Mutating an antibody Fv against a Clostridium helix-turn-helix protein

The target was a helix-turn-helix domain-containing protein from Clostridium: MDEGQVLKTTIHLRQYRELAGLSVYKLSNLTGISRQSIMKIEKGSQPTANMIMKLCIALNVTPNELLGWEEKLNGERRITGGNDN

The starting antibody Fv, with its heavy and light chains each numbered sequentially, was: VH: QVHLVQSGSELKKPGASVKVSCKASGYISSLQPIKWVRQAPGQGLEWMGWILQAFGMKAYAQGFTGRFVFSLDTSVDTAFLEISSLKTEDTGIYYCATSQDVSGSDFFGVFWNMDVWGRGTLVTVSS VL: QSVLTQPPSASGTPGQSVNISCSGSSSNIGRSYVYWYQQLPGTAPKLLIYRDNERPSGVPDRFSGSKSDTSASLAISGLRSEDEADYYCATPPIGIGGMLFGGGTKLTVL

Here is the predicted structure of the unmutated complex.
């Protein structure tokens, strides 16, 4: 099921960046990822593995959190209580 | 197993520069940052930032984005902190710290650990 | 941005218990692990608690950490004179790319 819409909604980059109070510019400076690439990823472009690791370090989130991995596997919002630190 | 050996005390005048070294003996993963912490006389611990071998990433806390530079020389397993245009308020002890823990499933649970500390480098800036 | 608030001092007598609080927010303690550091006079800090409540090897079990939504606490039971030190909470908040320290608590043992 490789639909472009699924890929555009799989990664929570904007959510975590905004929660952190970071502009695209500041996140770009922290990670070395270009502003254009960050904006494309927020619009559904697929990041590389290295980009995911850099973003996770800068945002202090796990890859599972950034990707929404458990939400995708379970397919529902009935995932409760399991994603807190 | 991992030890961080920091360079000795420095006495400097305002306007000079200083470069503090932090040599690791023992293995440190390229995914473990070297963290820098300052403590002014009689004050608490103040986060300065970190430098990571992997990805060439480094970050500075607010207030440390100008005159402070972190670098690594991996050929001698040494991290450096350089402070330019020294001011009297730069007086303090500068610590480097890292972790020797490596985690399989909980990487970020240990990434920010500081269980290995250097003894600190006293930098005194006075006229 | 975020601040971790600790009482500036705490005190107790030998054998008693003391708690040191650390107040934060949903953007730091509420999302990230809490760490505690002990700094004896004239020495480098020592990691005392990591991952909210875990002790490194060599830290006695009379030191314990706990965490609620946006606050953390360090408990020291069986207080001893050698526990007289400064204690710092720390946490890496989302989006700062680093660590946030509390202001520290000076513990006096009478």
């Amino acid at each position: 099921m490789d639909e472009g819409q699924v890929l555009k909604t799989t990664i929570h980059l904007r959510q975590y960046r905004e929660l952190a109070g970071l502009s695209v510019y500041k996140l770009s400076n922290l990670t070395g990822i270009s502003r254009q690439s960050i904006m494309k990823i927020e619009k559904g472009s697929q990041p590389t593995a290295n980009m995911i690791m850099k973003l996770c370090i800068a945002l202090n989130v796990t890859p599972n959190e950034l990707l929404g991995w458990e939400e995708k596997l379970n397919g529902e919002r009935r995932i409760t209580g399991g994603n807190d630190n | 197993q991992v030890h961080l050996v920091q360079s000795g005390s420095e006495l400097k005048k305002p306007g000079a520069s200083v470069k503090v070294s932090c040599k690791a003996s023992g293995y440190i993963s390229s995914l473990q940052p070297i963290k820098w912490v300052r403590q002014a006389p009689g004050q608490g611990l103040e986060w300065m930032g970190w430098i990571l071998q992997a990805f060439g990433m480094k970050a500075y806390a607010q207030g440390f984005t100008g005159r402070f530079v972190f670098s690594l020389d991996t050929s001698v397993d040494t991290a450096f902190l350089e402070i330019s245009s020294l001011k009297t308020e730069d007086t303090g002890i500068y610590y480097c710290a890292t972790s020797q823990d490596v985690s399989g499933s909980d990487f970020f649970g240990v990434f920010w650990n500081m269980d290995v500390w250097g003894r600190g480098t006293l930098v005194t800036v006075s006229s | 941005q975020s601040v971790l608030t600790q009482p500036p001092s705490a005190s107790g007598t030998p054998g008693q218990s003391v708690n040191i609080s650390c107040s934060g927010s949903s953007s730091n303690i509420g999302r990230s692990y809490v760490y505690w550091y002990q700094q004896l006079p004239g020495t480098a800090p020592k990691l005392l608690i990591y991952r909210d409540n875990e002790r490194p090897s060599g830290v006695p079990d009379r030191f314990s950490g706990s965490k609620s939504d946006t606050s953390a606490s360090l408990a020291i039971s069986g207080l001893r004179s050698e526990d007289e030190a400064d204690y710092y909470c720390a946490t890496p908040p989302i989006g700062i790319g680093g660590m946030l320290f509390g202001g520290g608590t000076k513990l006096t043992v009478l």

Every structure and every effect on binding described here came from computation, and none was measured in an experiment.

Mutant 1. When light proline 93 to threonine was introduced into the starting design, predicted binding held steady. In CDR-L3, the third binding loop of the light chain, Pro93 had only grazed target Asn60, whereas the threonine made a backbone hydrogen bond to it. That bond brought no clear benefit, so the starting design remained the parent, the best design so far and the base for the next mutation.

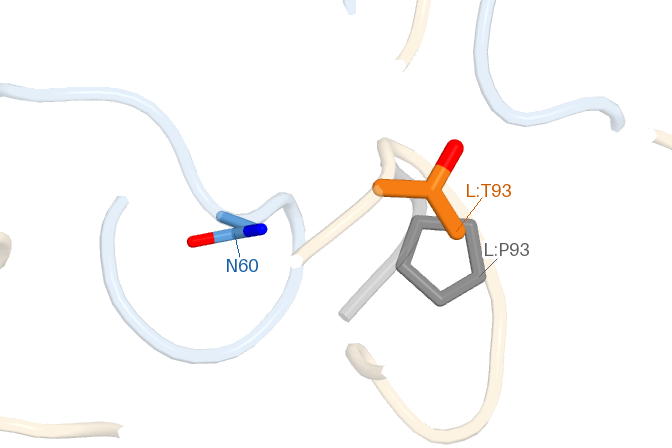
Light proline 93 to threonine, with the old side chain in gray, the new one in orange and target Asn60 in blue. Only one of the repeated predictions is pictured each time, with dashes for its possible hydrogen bonds; the description keeps to bonds found in a majority of the models.

Mutant 2. Light glycine 95 to arginine was likely a setback for predicted binding. This CDR-L3 glycine lay at the edge of contact with target Ala20, Leu22, Ala58 and Leu59, and the arginine could not be placed with any certainty. A long, charged side chain may have been a poor match for such nonpolar surroundings, though there was no reliable structure to confirm it. The parent kept its glycine.

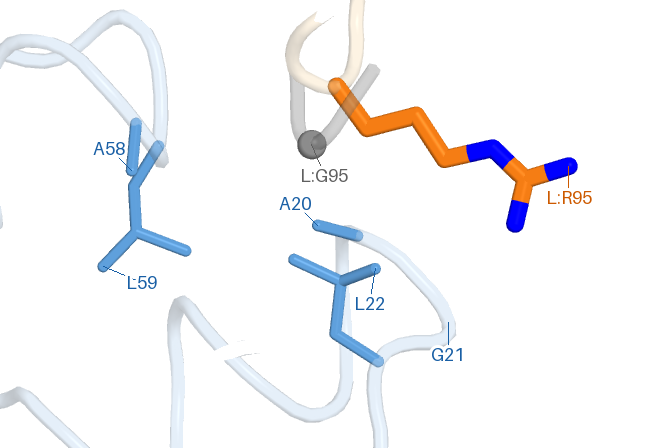
Light glycine 95 to arginine, shown with target Ala20, Gly21, Leu22, Ala58 and Leu59.

Mutant 3. The effect of light isoleucine 96 to proline on predicted binding was positive. The isoleucine, also in CDR-L3, had merely brushed target Ala58, while the proline settled against target Leu22 and Leu30. Proline offers a compact nonpolar ring and restricts the backbone, so it may have both suited the leucines and held the loop in a shape that reached them. This mutant became the parent.

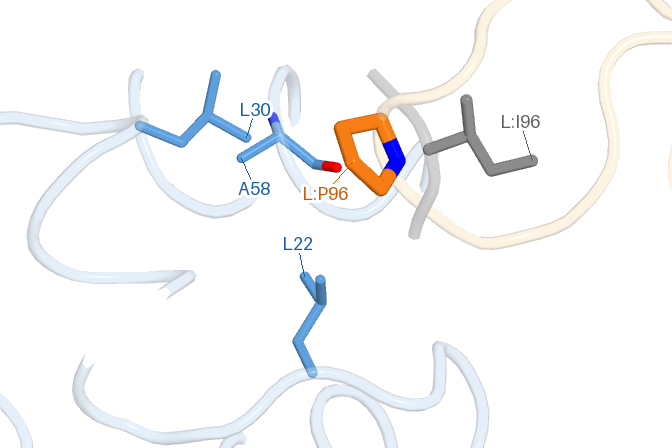
Light isoleucine 96 to proline, shown with target Leu22, Leu30 and Ala58.

Mutant 4. When light glycine 95 to tyrosine was introduced into the new parent, modelled binding declined. In this parent, the backbone of Gly95 was hydrogen-bonded to the backbone of target Leu59. The tyrosine rested on target Leu22 and Leu30 instead. Also lost were the salt bridge from light Arg31 to target Glu65 and the backbone hydrogen bond from light Pro92 to target Asn60. Making room for the ring seemed to cost more in polar contacts than it returned in packing, and the mutation was dropped.

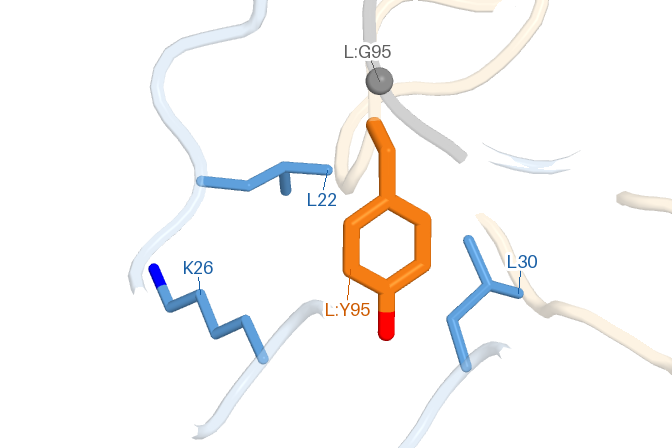
Light glycine 95 to tyrosine near target Leu22, Lys26 and Leu30, with the parent laid onto the mutant's pose.

Mutant 5. Light proline 92 to threonine was likely an improvement in computed binding. Pro92, in CDR-L3, already made a backbone hydrogen bond to target Asn60. Threonine preserved it and added a side-chain hydrogen bond to the same residue. A small hydroxyl group is a natural partner for the amide of asparagine, which plausibly contributed to the gain. Light Thr92 joined Pro96 in the parent.

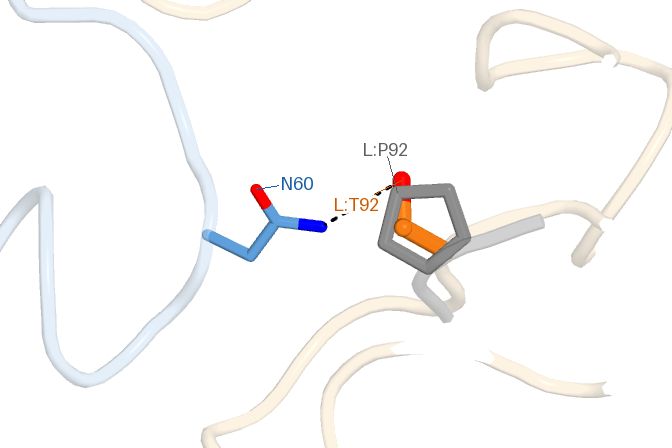
Light proline 92 to threonine, beside target Asn60.

Mutant 6. The effect of light aspartate 52 to asparagine on predicted binding was neutral. Neither residue at this CDR-L2 position made lasting contact with the target. Elsewhere, heavy Leu31 came away from target Met53, and light Thr92 lost its side-chain hydrogen bond to target Asn60. Those losses carried no clear penalty, a reason for caution in crediting that bond alone for the gain in mutant 5. The parent was unchanged.

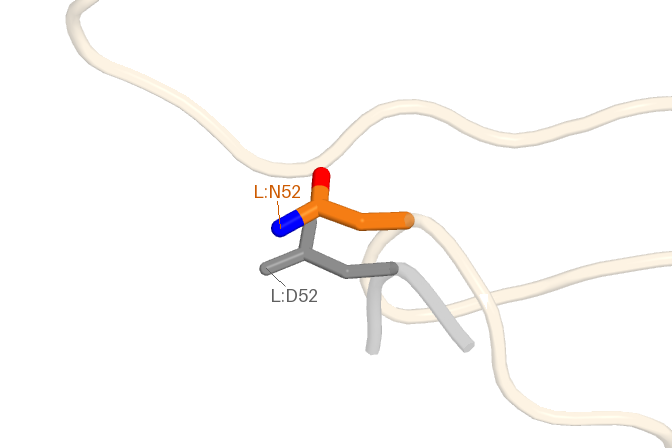
Light aspartate 52 to asparagine, with no target residue near enough to be drawn.

Mutant 7. When light glycine 95 to phenylalanine was introduced, predicted binding declined sharply. The ring lay against target Ala20 and Leu22, but the backbone hydrogen bond to target Leu59 disappeared, and neighboring light Ile94 lost its hold on target Tyr16. As with tyrosine, new hydrophobic contacts did not make up for what was lost. The likely trouble was bulk at a point where the two backbones needed to approach closely. Glycine stayed.

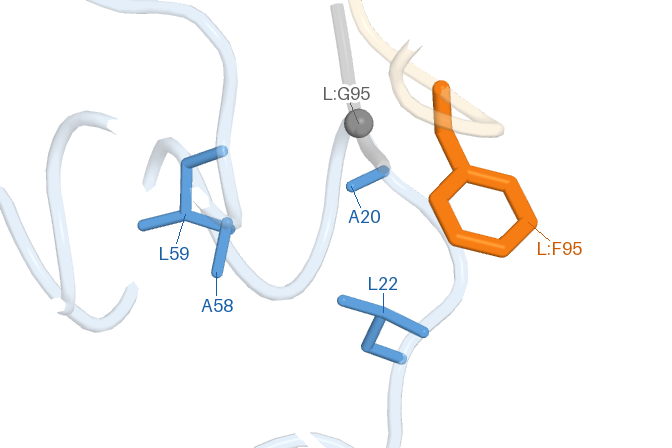
Light glycine 95 to phenylalanine, shown with target Ala20, Leu22, Ala58 and Leu59.

Mutant 8. Light serine 26 to threonine was likely a wash for modelled binding. Ser26 sat in CDR-L1 without any persistent contact with the target, and threonine made none either. The mutation retained the hydroxyl and added a methyl group that apparently had nothing on the target to rest against. It was not carried forward.

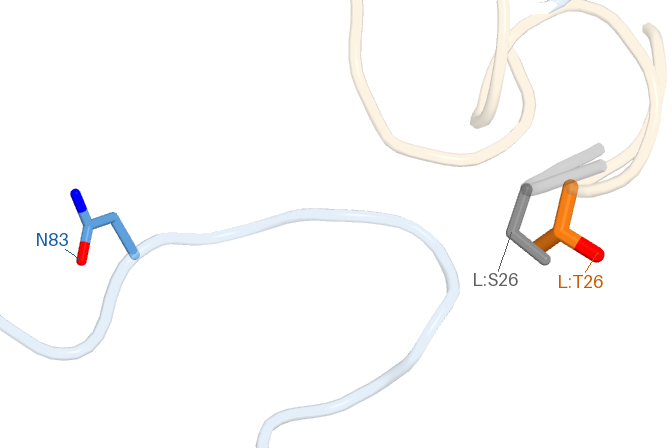
Light serine 26 to threonine, shown with target Asn83.

Mutant 9. The effect of light serine 26 to alanine on computed binding was neutral. Like the serine, the alanine did not engage the target in any consistent way. Since alanine is serine without its hydroxyl, the result suggested that this group did little for the interface, even indirectly. The parent retained serine.

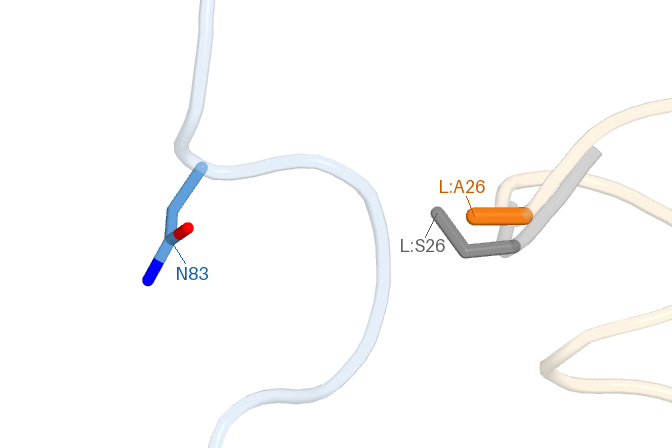
Light serine 26 to alanine, shown with target Asn83.

Mutant 10. When heavy phenylalanine 55 to aspartate was introduced into the parent, predicted binding held steady. From CDR-H2, the phenylalanine had covered Met53, Lys54 and Ile57 on a target helix, whereas aspartate only skimmed Lys54. Heavy Leu31 also lost contact with target Met53, and heavy Leu52 and Met57 with target Ile57. The contacts did not explain why so much packing could go at so little cost, although attraction between the aspartate and the lysine might have compensated in part. The parent kept phenylalanine.

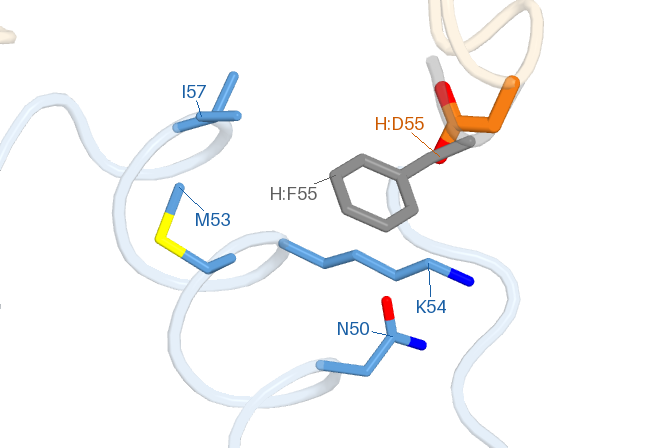
Heavy phenylalanine 55 to aspartate, shown with target Asn50, Met53, Lys54 and Ile57.

Mutant 11. Heavy phenylalanine 108 to leucine was likely a wash, according to the prediction. In CDR-H3, Phe108 had pressed against target Cys56, Ile57, Val61 and Thr62. Leucine held on to Val61 and Thr62 and exchanged the others for target Asn60. A smaller hydrophobic side chain seemed to serve about as well as the aromatic ring, but it offered no advantage and was not adopted.

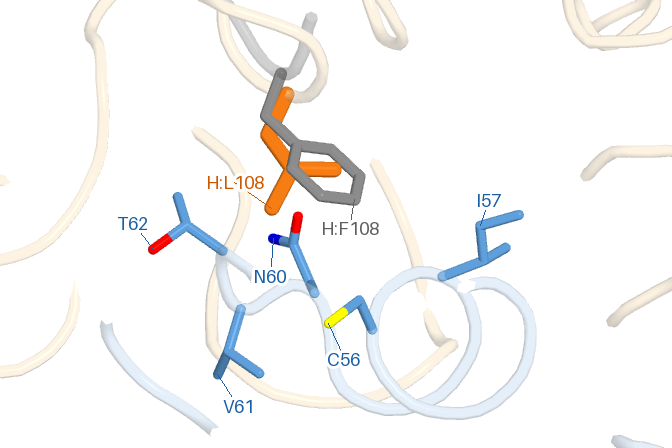
Heavy phenylalanine 108 to leucine, shown with target Cys56, Ile57, Asn60, Val61 and Thr62.

Mutant 12. The effect of light serine 26 to asparagine on modelled binding was neutral. An amide can both donate and accept hydrogen bonds, yet it found no regular partner on the target, just as the serine had found none. Together with threonine and alanine, this suggested that the position lay outside the working interface. The parent stayed as it was.

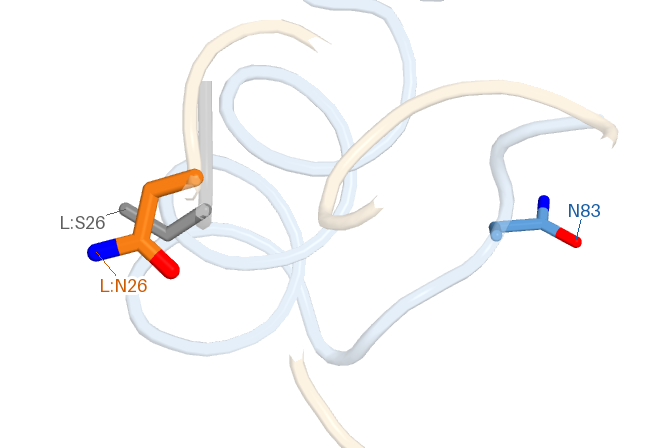
Light serine 26 to asparagine, shown with target Asn83.

Mutant 13. When light glycine 95 to histidine was introduced, computed binding fell steeply. Histidine leaned on target Ala20 and gave up the backbone pairing with target Leu59. Light Thr92 also lost its backbone hydrogen bond to target Asn60, and a new contact between heavy Phe55 and target Asn50 did not rescue the mutant. Charged, polar and nonpolar replacements had now all fared worse than glycine, pointing to size or backbone geometry as the shared problem. The mutation was discarded.

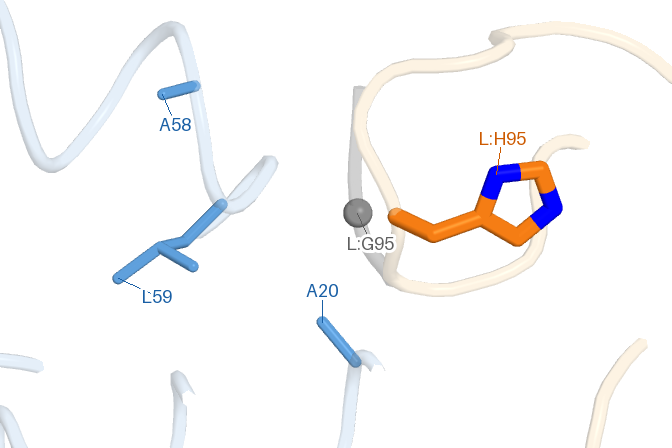
Light glycine 95 to histidine, shown with target Ala20, Ala58 and Leu59.

Mutant 14. Light proline 96 to leucine was likely a major setback for predicted binding. Where proline had nestled against target Leu22 and Leu30, leucine made no stable contact, and heavy Leu52 also parted from target Ile57. Both leucine and the original isoleucine are hydrophobic, and both did worse than proline. That suggested the ring's shape or its constraint on the loop mattered more than greasiness alone. Proline remained in the parent.

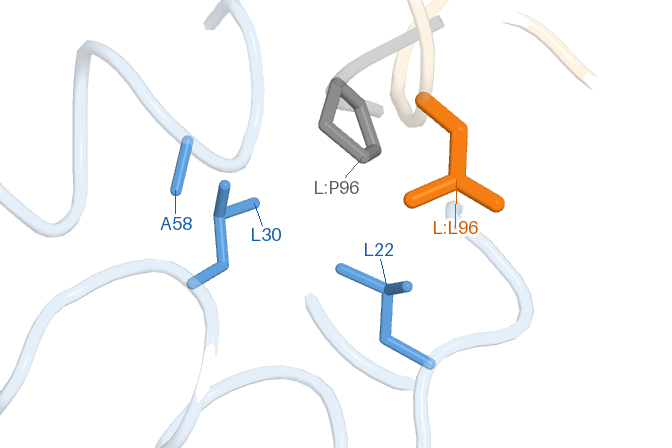
Light proline 96 to leucine, shown with target Leu22, Leu30 and Ala58.

Mutant 15. The effect of heavy phenylalanine 108 to isoleucine on predicted binding was neutral. Isoleucine maintained the contacts with target Val61 and Thr62 but not those with Cys56 and Ile57, while light Pro96 picked up a contact with target Ala58. This echoed the result with leucine at heavy position 108, which appeared to accept hydrophobic side chains of several shapes. Phenylalanine was retained.

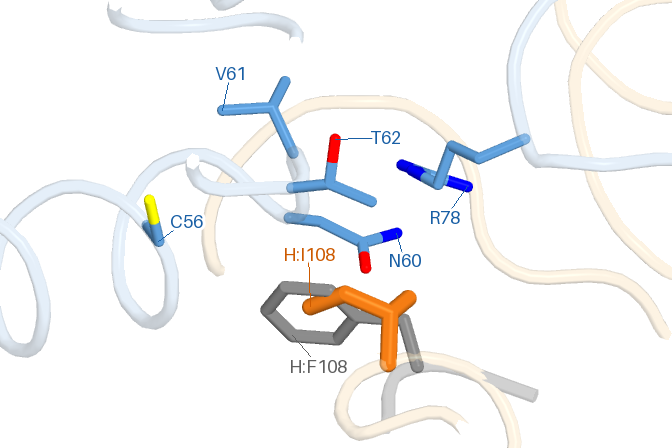
Heavy phenylalanine 108 to isoleucine near target Cys56, Asn60, Val61, Thr62 and Arg78, with the parent laid onto the mutant's pose.

Mutant 16. When heavy leucine 31 to valine was introduced, modelled binding stayed about level. Leu31 had reached from CDR-H1 to target Met53, and the shorter valine had no lasting contact with the target. The same contact had vanished without clear cost in mutants 6 and 10, so it probably contributed little. The parent kept leucine.

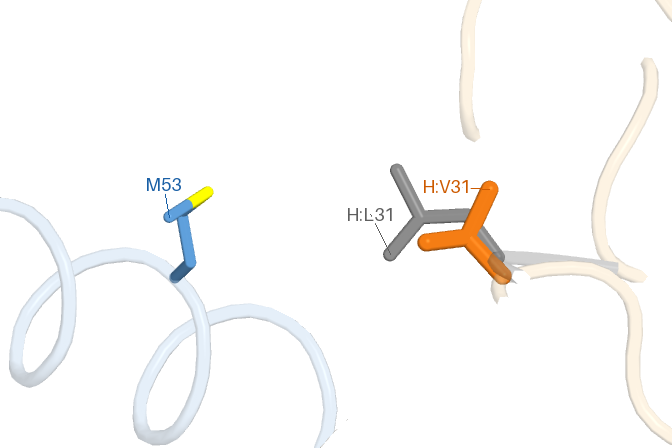
Heavy leucine 31 to valine, shown with target Met53.

Mutant 17. Light proline 93 to glutamate was likely an improvement in predicted binding. In this parent, Pro93 already had a backbone hydrogen bond to target Asn60. Glutamate made one too, while light Thr92 lost its own backbone bond to that residue, so the contacts did not account for the gain. The added negative charge may have helped, or the loop may have relaxed. Simply removing proline had not been enough in mutant 1, though that was in a different parent. This mutant became the new parent.

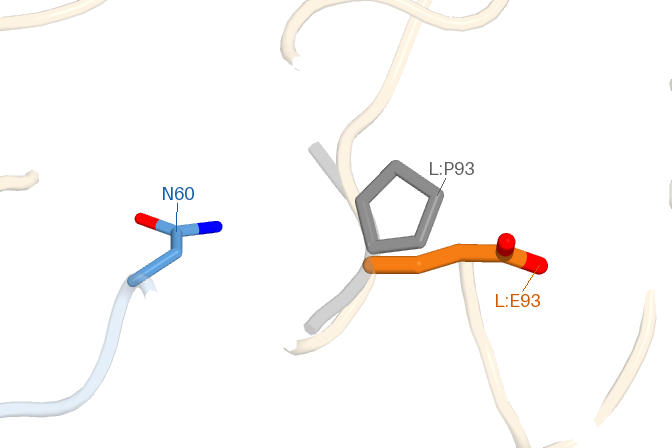
Light proline 93 to glutamate, beside target Asn60.

Mutant 18. The effect of heavy lysine 58 to serine on computed binding was neutral. Both residues at this CDR-H2 position made only glancing contact with target Leu30. Neither the length nor the positive charge of lysine seemed to matter at this edge of the interface, and the mutation was not kept.

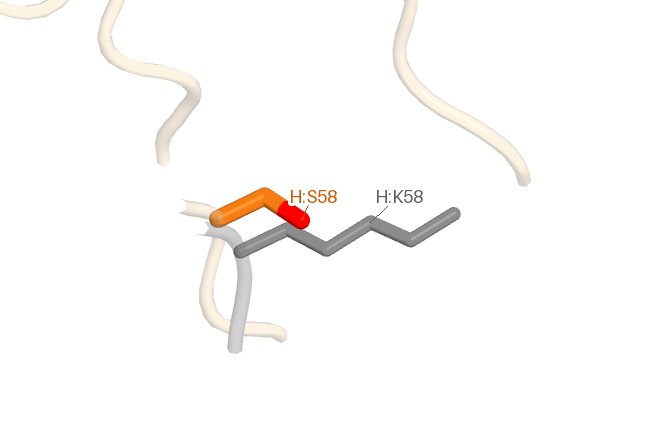
Heavy lysine 58 to serine, with no target residue near enough to be drawn.

The best design overall was mutant 17: VH: QVHLVQSGSELKKPGASVKVSCKASGYISSLQPIKWVRQAPGQGLEWMGWILQAFGMKAYAQGFTGRFVFSLDTSVDTAFLEISSLKTEDTGIYYCATSQDVSGSDFFGVFWNMDVWGRGTLVTVSS VL: QSVLTQPPSASGTPGQSVNISCSGSSSNIGRSYVYWYQQLPGTAPKLLIYRDNERPSGVPDRFSGSKSDTSASLAISGLRSEDEADYYCATTEIGPGGMLFGGGTKLTVL

It differed from the start by three mutations, all in CDR-L3 of the light chain: proline 92 to threonine, proline 93 to glutamate and isoleucine 96 to proline. Its predicted binding was far better than that of the starting design, and its interface was modelled with moderate confidence.

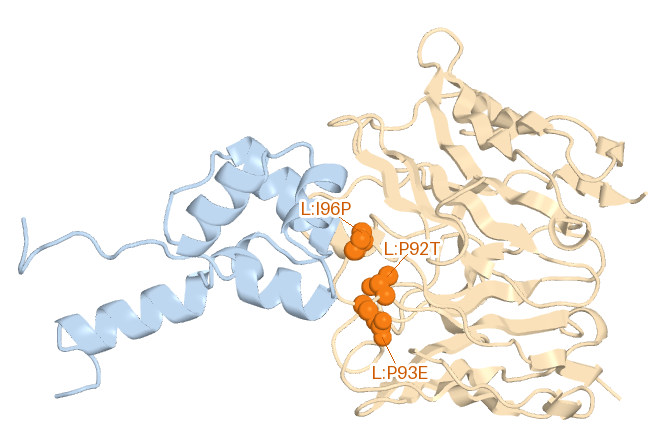
The whole final complex, with the target in pale blue, the antibody in pale orange and the side chains that differ from the start as orange spheres.

Against this target, the predictions favored above all a CDR-L3 that fitted closely around target Leu59 and Asn60 and the nonpolar patch nearby. That meant glycine at light 95, pairing backbone to backbone with target Leu59, and proline at light 96, resting on target Leu22 and Leu30. It also meant threonine at light 92, a small polar partner for target Asn60, and glutamate at light 93, whose backbone bonded to the same asparagine but whose advantage was unexplained. Light Ile94 lay against target Tyr16, Leu19 and Ala20, light Arg31 formed a salt bridge with target Glu65, and heavy Trp112 both touched and hydrogen-bonded to target Asn60. These three antibody residues were never mutated, so their value could only be inferred from the structure.

The heavy chain also supplied a hydrophobic surface around target Ile57, made of Trp50, Leu52, Phe55, Met57 and Phe108. It was forgiving where tested: heavy 108 accepted leucine or isoleucine, and heavy 55 even accepted aspartate. Mutations at heavy 31 and 58 and light 26 and 52 offered no predicted gain. The changes to avoid, by these predictions, were a large side chain at light 95, even one that made new contacts, and a branched hydrophobic residue in place of the proline at light 96.